Student: A tryptophan sits almost at the end of this target, a cupin domain-containing protein. How does our 82-residue minibinder meet it?

Target: MENNDKVWAVHPDTVEPITAENEHIKGHVIVRVLSRHPTVLENTFPPNTWLGKHEHGSDTLYIVKEGEFHIEGERVYYPGDVRFVAKGHAYGPEWAGPNGAKLLIVAVNGQFGTEWL

Starting binder: MEAYPTLEELRENYPELAELLEELKGEGRTFSRKEFVERATARARQVVDPGEDPFGFPIFISILEHIAENDFGVKLEPPKRR

Tutor: That is Trp116, touched by the loop leading into the binder's fourth helix. The helix lies across the target's hydrophobic strand residues, including Ile18, Val31 and Leu41, and reaches its Arg36. All the structures and binding outcomes here come from computation, and none is measured.

Student: In that binder loop, Glu52 makes a backbone hydrogen bond to target Trp116, while Pro54 nestles against Ala20, Glu21, Asn22, Ile25 and Trp116. Any benefit from Glu52 to Ser with Pro54 to Ile?

Tutor: None. The pair is a large predicted liability. Ser52 keeps the bond and removes a negative charge near target Glu23, and Ile54 keeps proline's partners, so these contacts don't explain it. Perhaps the loop needs proline's rigidity.

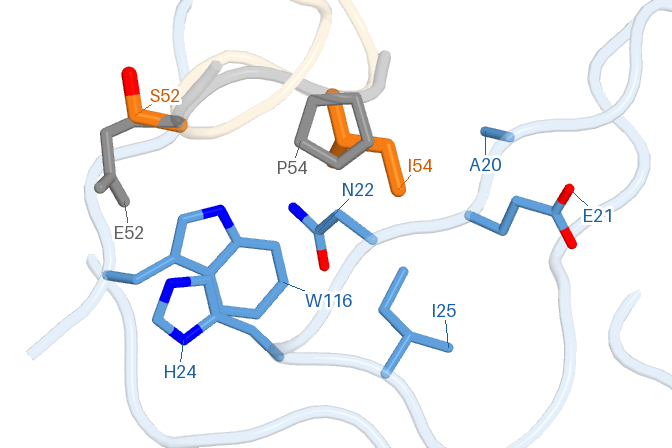
Pro54 to Ile and Glu52 to Ser, with old side chains gray, new ones orange, and target residues including Asn22, Ile25 and Trp116 blue. In every panel, a dashed line is a polar contact in that particular model; the text counts only contacts that most of the models share.

Student: Binder Asp53 only grazes target Gly113 and Thr114. How does Asp53 to His affect recognition?

Tutor: Predicted recognition suffers badly. His53 brushes Phe112 and Gly113, the binder shifts, and its Pro54 loses target Glu21 and Trp116. Aspartate often stabilises the start of a helix, which may be its job here.

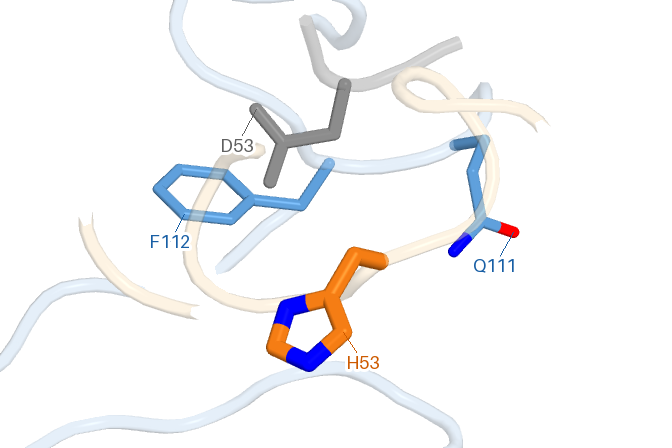
Asp53 to His near target Gln111 and Phe112, with the old binder laid onto the new pose.

Student: Binder Pro58 rests on target Ile18 and Val31, and binder Arg82 forms a salt bridge with Asp13. Do Pro58 to Val and Arg82 to Ala make a better or worse binder?

Tutor: Neither; it is modelled as comparable. Val58 adds target Ala20, while the salt bridge disappears and binder Phe57 leaves Ile18. Gains and losses may cancel.

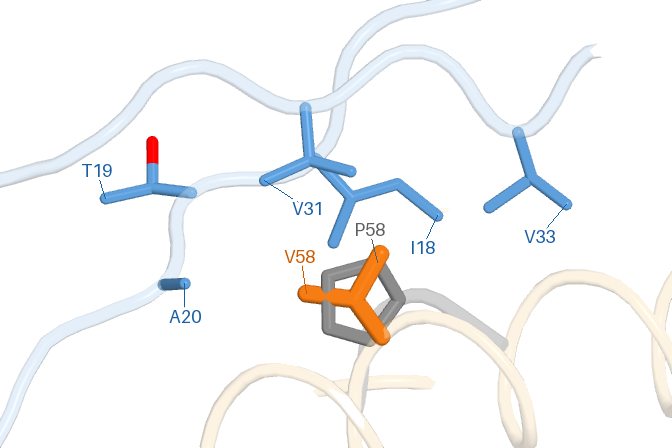
Pro58 to Val beside target Ile18, Ala20 and Val31.

Student: Next to Pro54, binder Phe55 lies against target Ala20, Val29, Val31 and Leu51. I'm considering ordering Pro54 to Glu with Phe55 to Trp. Better or worse than the running best?

Tutor: Worse; predicted binding drops. Trp55 keeps Leu51 but trades the others for Phe112, Thr114 and Trp116, and Glu54 hardly reaches the target. The larger ring may not fit over the valines, though losing proline could also be responsible.

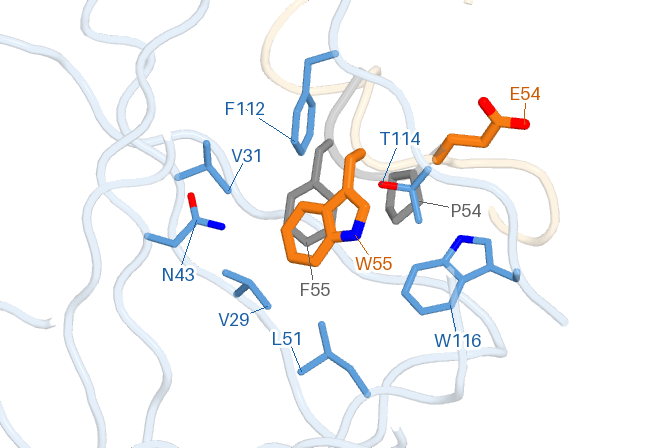
Phe55 to Trp and Pro54 to Glu among target Val29, Val31, Leu51, Phe112 and Trp116.

Student: Binder Val37, in the third helix, touches target Glu16 and Ile18, and binder Phe57 also covers Ile18. Any benefit from Val37 to Tyr with Phe57 to Ser?

Tutor: None. It is a severe computed liability, and the binder cannot be placed reliably, so there are no contacts to interpret. Tyrosine might crowd Ile18, or serine might leave it uncovered.

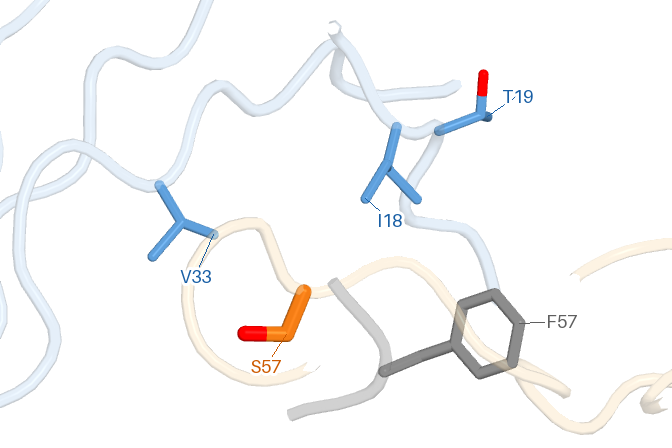
Phe57 to Ser near target Ile18, Thr19 and Val33, with the variant laid onto the earlier pose.

Student: What does Pro54 to Ser alone do to recognition, given proline's seat between target Ala20, Ile25 and Trp116?

Tutor: Recognition suffers greatly in the prediction. Ser54 retains only Asn22, and distant binder Arg82 loses target Asp13. This swap isolates the proline, whose ring probably supplies both nonpolar packing and a constrained backbone.

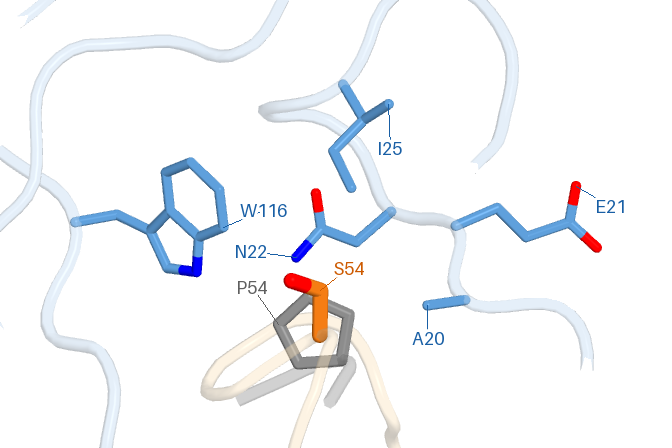
Pro54 to Ser beside target Ala20, Asn22, Ile25 and Trp116.

Student: Arg81, in the binder's tail, just brushes target Thr14. Does Arg81 to Leu make a better or worse binder?

Tutor: A better binder, as modelled, and it becomes the running best. Leu81 has no lasting target contact, but binder Phe55 gains Ile25 and Trp116, while Glu52 loses its bond to Trp116. The benefit seems indirect, and its cause is unclear.

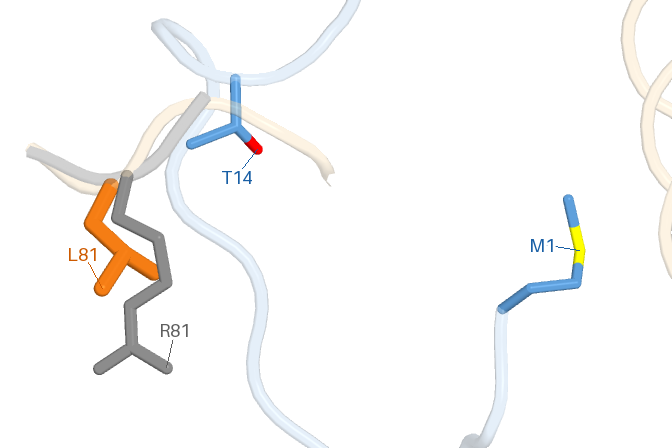
Arg81 to Leu with target Met1 and Thr14.

Student: Binder Ile59 touches target Leu41, and Pro54 still sits by Ile25 and Trp116. If I order Pro54 to Asn with Ile59 to Leu, is binding better or worse?

Tutor: Far worse; expected binding drops steeply. Asn54 only skims the target from Phe112 to Glu115, Leu59 meets Arg36 instead, and binder Phe55 loses Ala20 and Ile25. Losing proline is a plausible cause, leaving leucine's own effect unknown.

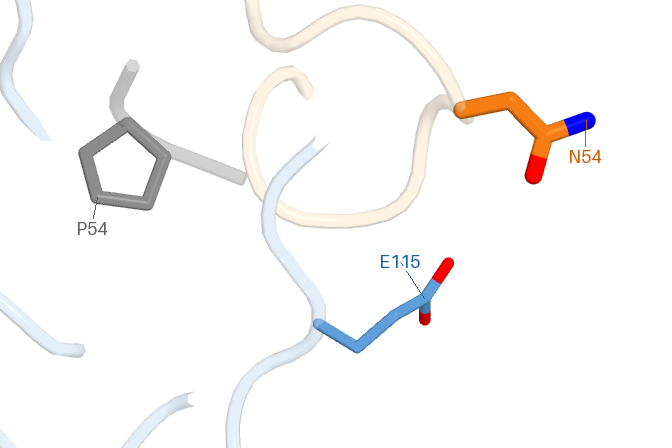
Pro54 to Asn near target Glu115, with the old binder laid onto the new pose.

Student: Binder Tyr4 leans on the target loop residues Arg36 and His37, while Leu81 has no regular partner. Any benefit from Tyr4 to Asn with Leu81 to Tyr?

Tutor: No predicted benefit, no harm. Asn4 hydrogen-bonds to His37, and Tyr81 lies against target His11, Asp13 and Thr14, while binder Arg82 loses His11. The new contacts may simply replace the old.

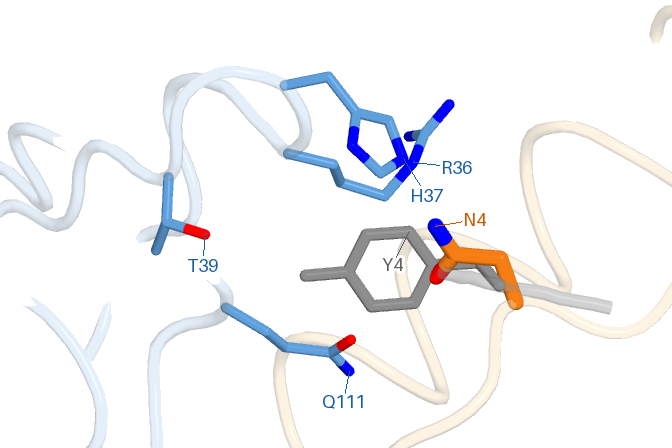
Tyr4 to Asn beside target Arg36 and His37.

Student: In the binder's fourth helix, Ile61 touches target Ile18, and Asn70 makes no consistent contact. How do Ile61 to Leu and Asn70 to Asp affect recognition?

Tutor: Computed recognition looks essentially the same. Leu61 still covers Ile18, and Asp70 stays unengaged. An equally large hydrophobic side chain seems acceptable at 61.

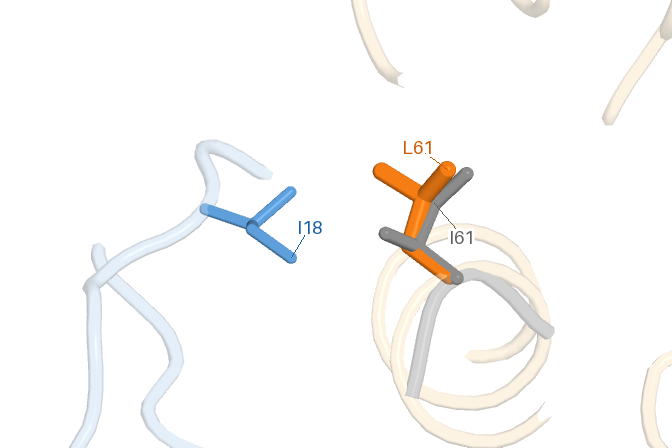
Ile61 to Leu beside target Ile18.

Student: Does Tyr4 to His alone, changing the ring against target Arg36 and His37, make a better or worse binder?

Tutor: Neither; predicted binding stays comparable. His4 keeps His37 and gives up Arg36, suggesting that tyrosine's contact with the arginine adds little in this design.

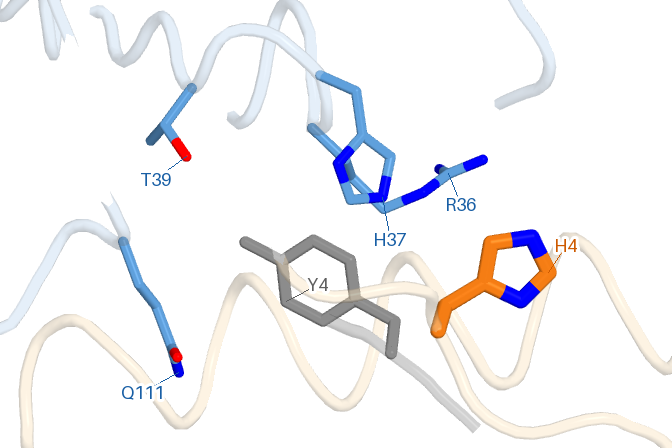
Tyr4 to His near target Arg36, His37, Thr39 and Gln111.

Student: Binder Arg33 grazes target Glu16 from the third helix, and Pro58 sits on Ile18 and Val31. Would ordering Arg33 to Ile with Pro58 to Val get me better or worse binding?

Tutor: Much worse, by the prediction. Ile33 still grazes Glu16 and Val58 adds Ala20, but binder Pro54, Phe55 and Phe57 lose Ile25, Trp116 and Ile18 respectively. Val58 appears in an earlier neutral pair, so the fault may lie with Ile33 or the combination.

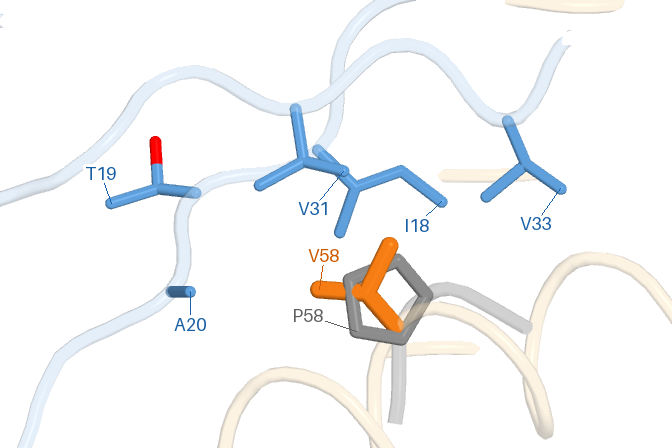
Pro58 to Val with target Ile18, Ala20, Val31 and Val33.

Student: Any benefit from Phe57 to Arg, replacing the binder's ring on target Ile18?

Tutor: None. It is a major modelled liability. Arg57 finds no stable partner, and binder Phe55 loses Ile25 and Trp116. A flexible, charged side chain is probably a poor cover for the nonpolar Ile18.

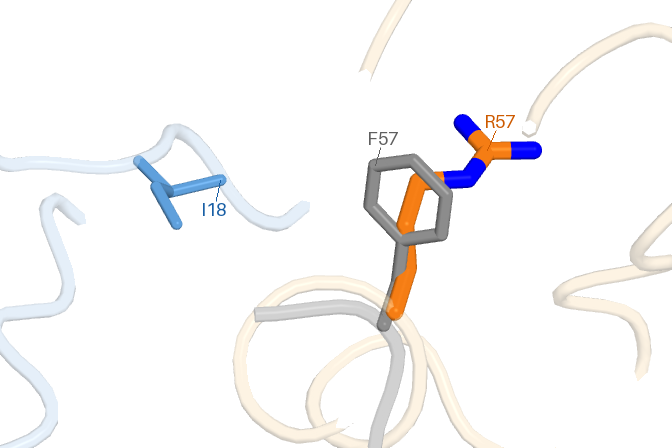
Phe57 to Arg beside target Ile18.

Student: Binder Ile61 also rests on Ile18, while Leu81 stays off the target. What happens to recognition with Ile61 to Val and Leu81 to Tyr?

Tutor: It is predicted to suffer. Val61 still touches Ile18 and Tyr81 meets target His11 and Thr14, but binder Phe55 loses Ile25 and Trp116, and binder His66 loses its hydrogen bond to Arg36. Tyr81 is tolerated in another pair, so I suspect the shorter valine, without proof.

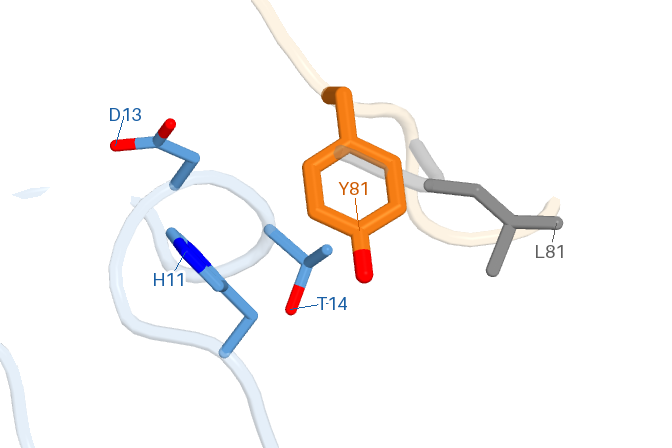
Leu81 to Tyr near target His11, Asp13 and Thr14.

Student: Binder Tyr4 and Ile63 both press against target Arg36. Do Tyr4 to Asn and Ile63 to Ser make a better or worse binder?

Tutor: A better binder in the prediction, so both swaps join Leu81 in the running best. Asn4 hydrogen-bonds to Arg36 and touches His37, Ser63 scarcely reaches Arg36, and binder Ile59 now lies against it. A small polar neighbour may give the arginine room to settle, though neither swap is tested alone.

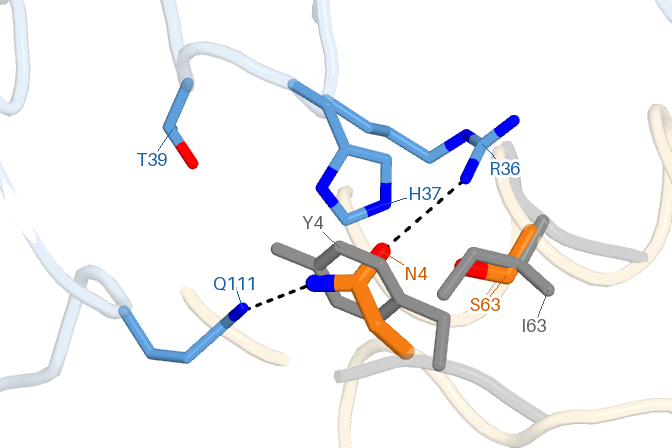
Tyr4 to Asn and Ile63 to Ser around target Arg36 and His37.

Student: Binder Asn4 now holds Arg36, and Pro58 still covers Ile18 and Val31. Suppose I order Asn4 to Phe with Pro58 to Val. Better or worse than the running best?

Tutor: Worse; computed binding drops. Phe4 touches target Arg36, His37 and Gln111 without the hydrogen bond. Val58 again adds Ala20, while binder Pro54 loses Ile25 and Phe57 loses Ile18. Either the missing bond or the disturbed packing could matter.

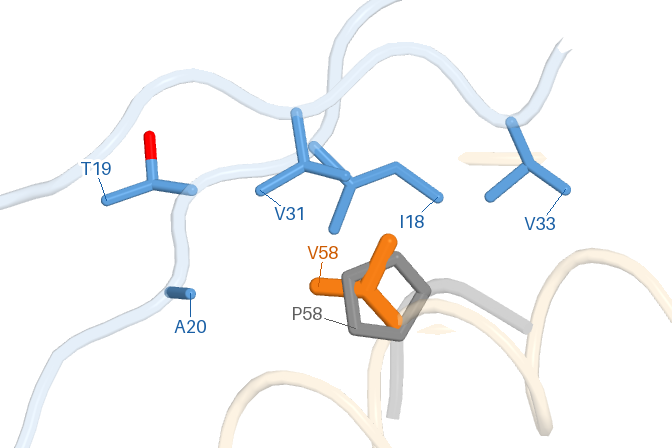
Pro58 to Val near target Ile18, Thr19, Ala20 and Val31.

Student: Any benefit from Asn4 to Tyr with Leu81 to Thr, replacing that Arg36 partner and the unengaged tail residue?

Tutor: Yes, a predicted benefit, and this becomes the running best. Tyr4 touches target Arg36, His37 and Gln111 and hydrogen-bonds to Thr39 and the backbone of Phe112. Binder Phe55 and Ile59 also gain Phe112, while Thr81 merely brushes Thr14. Tyrosine's hydroxyl may provide an anchor that phenylalanine lacks, but Thr81 could contribute too.

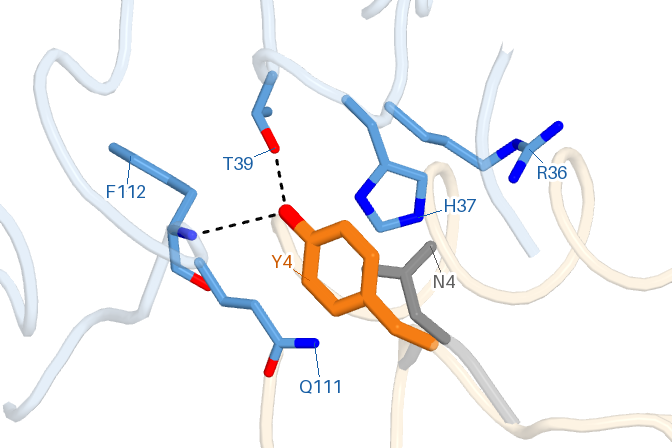
Asn4 to Tyr among target Arg36, His37, Thr39, Gln111 and Phe112.

Student: Binder Phe57 covers target Ile18, and Pro79 in the tail skims Thr14. How do Phe57 to Leu and Pro79 to Ala affect recognition?

Tutor: Modelled recognition suffers. Neither new residue keeps a target contact, and binder Phe55 loses Ile25 and Trp116, although new hydrogen bonds form elsewhere. Leucine may be too short to reach Ile18, or the tail may miss its proline.

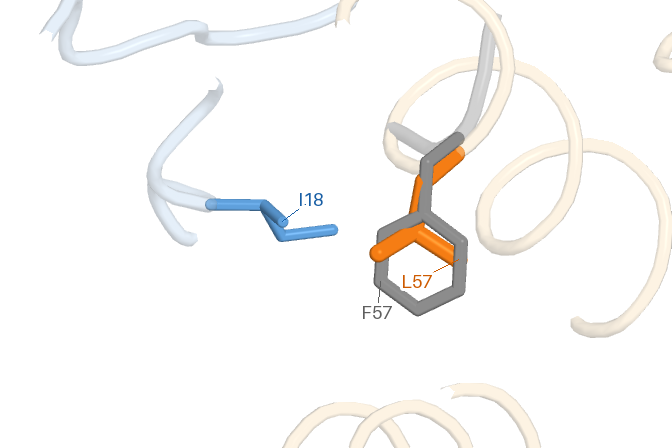
Phe57 to Leu beside target Ile18.

Student: Which design comes out best overall?

Tutor: The one carrying Ile63 to Ser and Arg81 to Thr relative to the start, with tyrosine back at position 4. It is predicted to bind far better than the starting binder, with a confidently modelled interface.

Its sequence: MEAYPTLEELRENYPELAELLEELKGEGRTFSRKEFVERATARARQVVDPGEDPFGFPIFISSLEHIAENDFGVKLEPPKTR

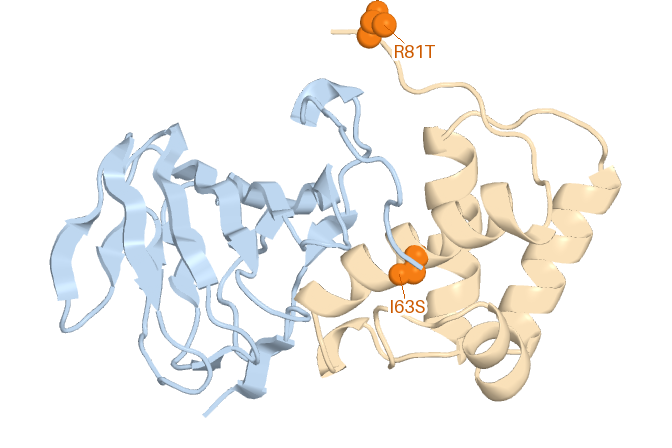
The whole final complex, with the target pale blue, the binder pale orange, and the changed side chains, Ser63 and Thr81, as orange spheres.

Student: So what does this target want from a binder?

Tutor: The predictions favor a closely fitted hydrophobic face over its strands. Binder Pro54 sits against target Ala20, Ile25 and Trp116, and Phe55 fills the neighbouring patch of Val29, Val31, Leu51 and Phe112. Binder Val37, Phe57, Pro58 and Ile61 surround target Ile18, with an aromatic ring preferred at 57 and leucine apparently acceptable at 61.

Around target Arg36, they favor a more polar arrangement: hydrogen bonds from binder Ser62 and His66, a small Ser63, and Ile59 alongside. In that setting binder Tyr4 bonds to target Thr39 and Phe112, though position 4 tolerates other polar residues. At 81, the better designs replace arginine with an uncharged residue, for reasons the contacts leave open.

They argue against replacing binder Pro54 or Phe57, since every variant doing so fares worse, and against histidine at 53, despite that position's faint contacts. Trp55, Val58 and Val61 deserve caution in the binder, as do Ile33 and Tyr37, although each appears only alongside another swap.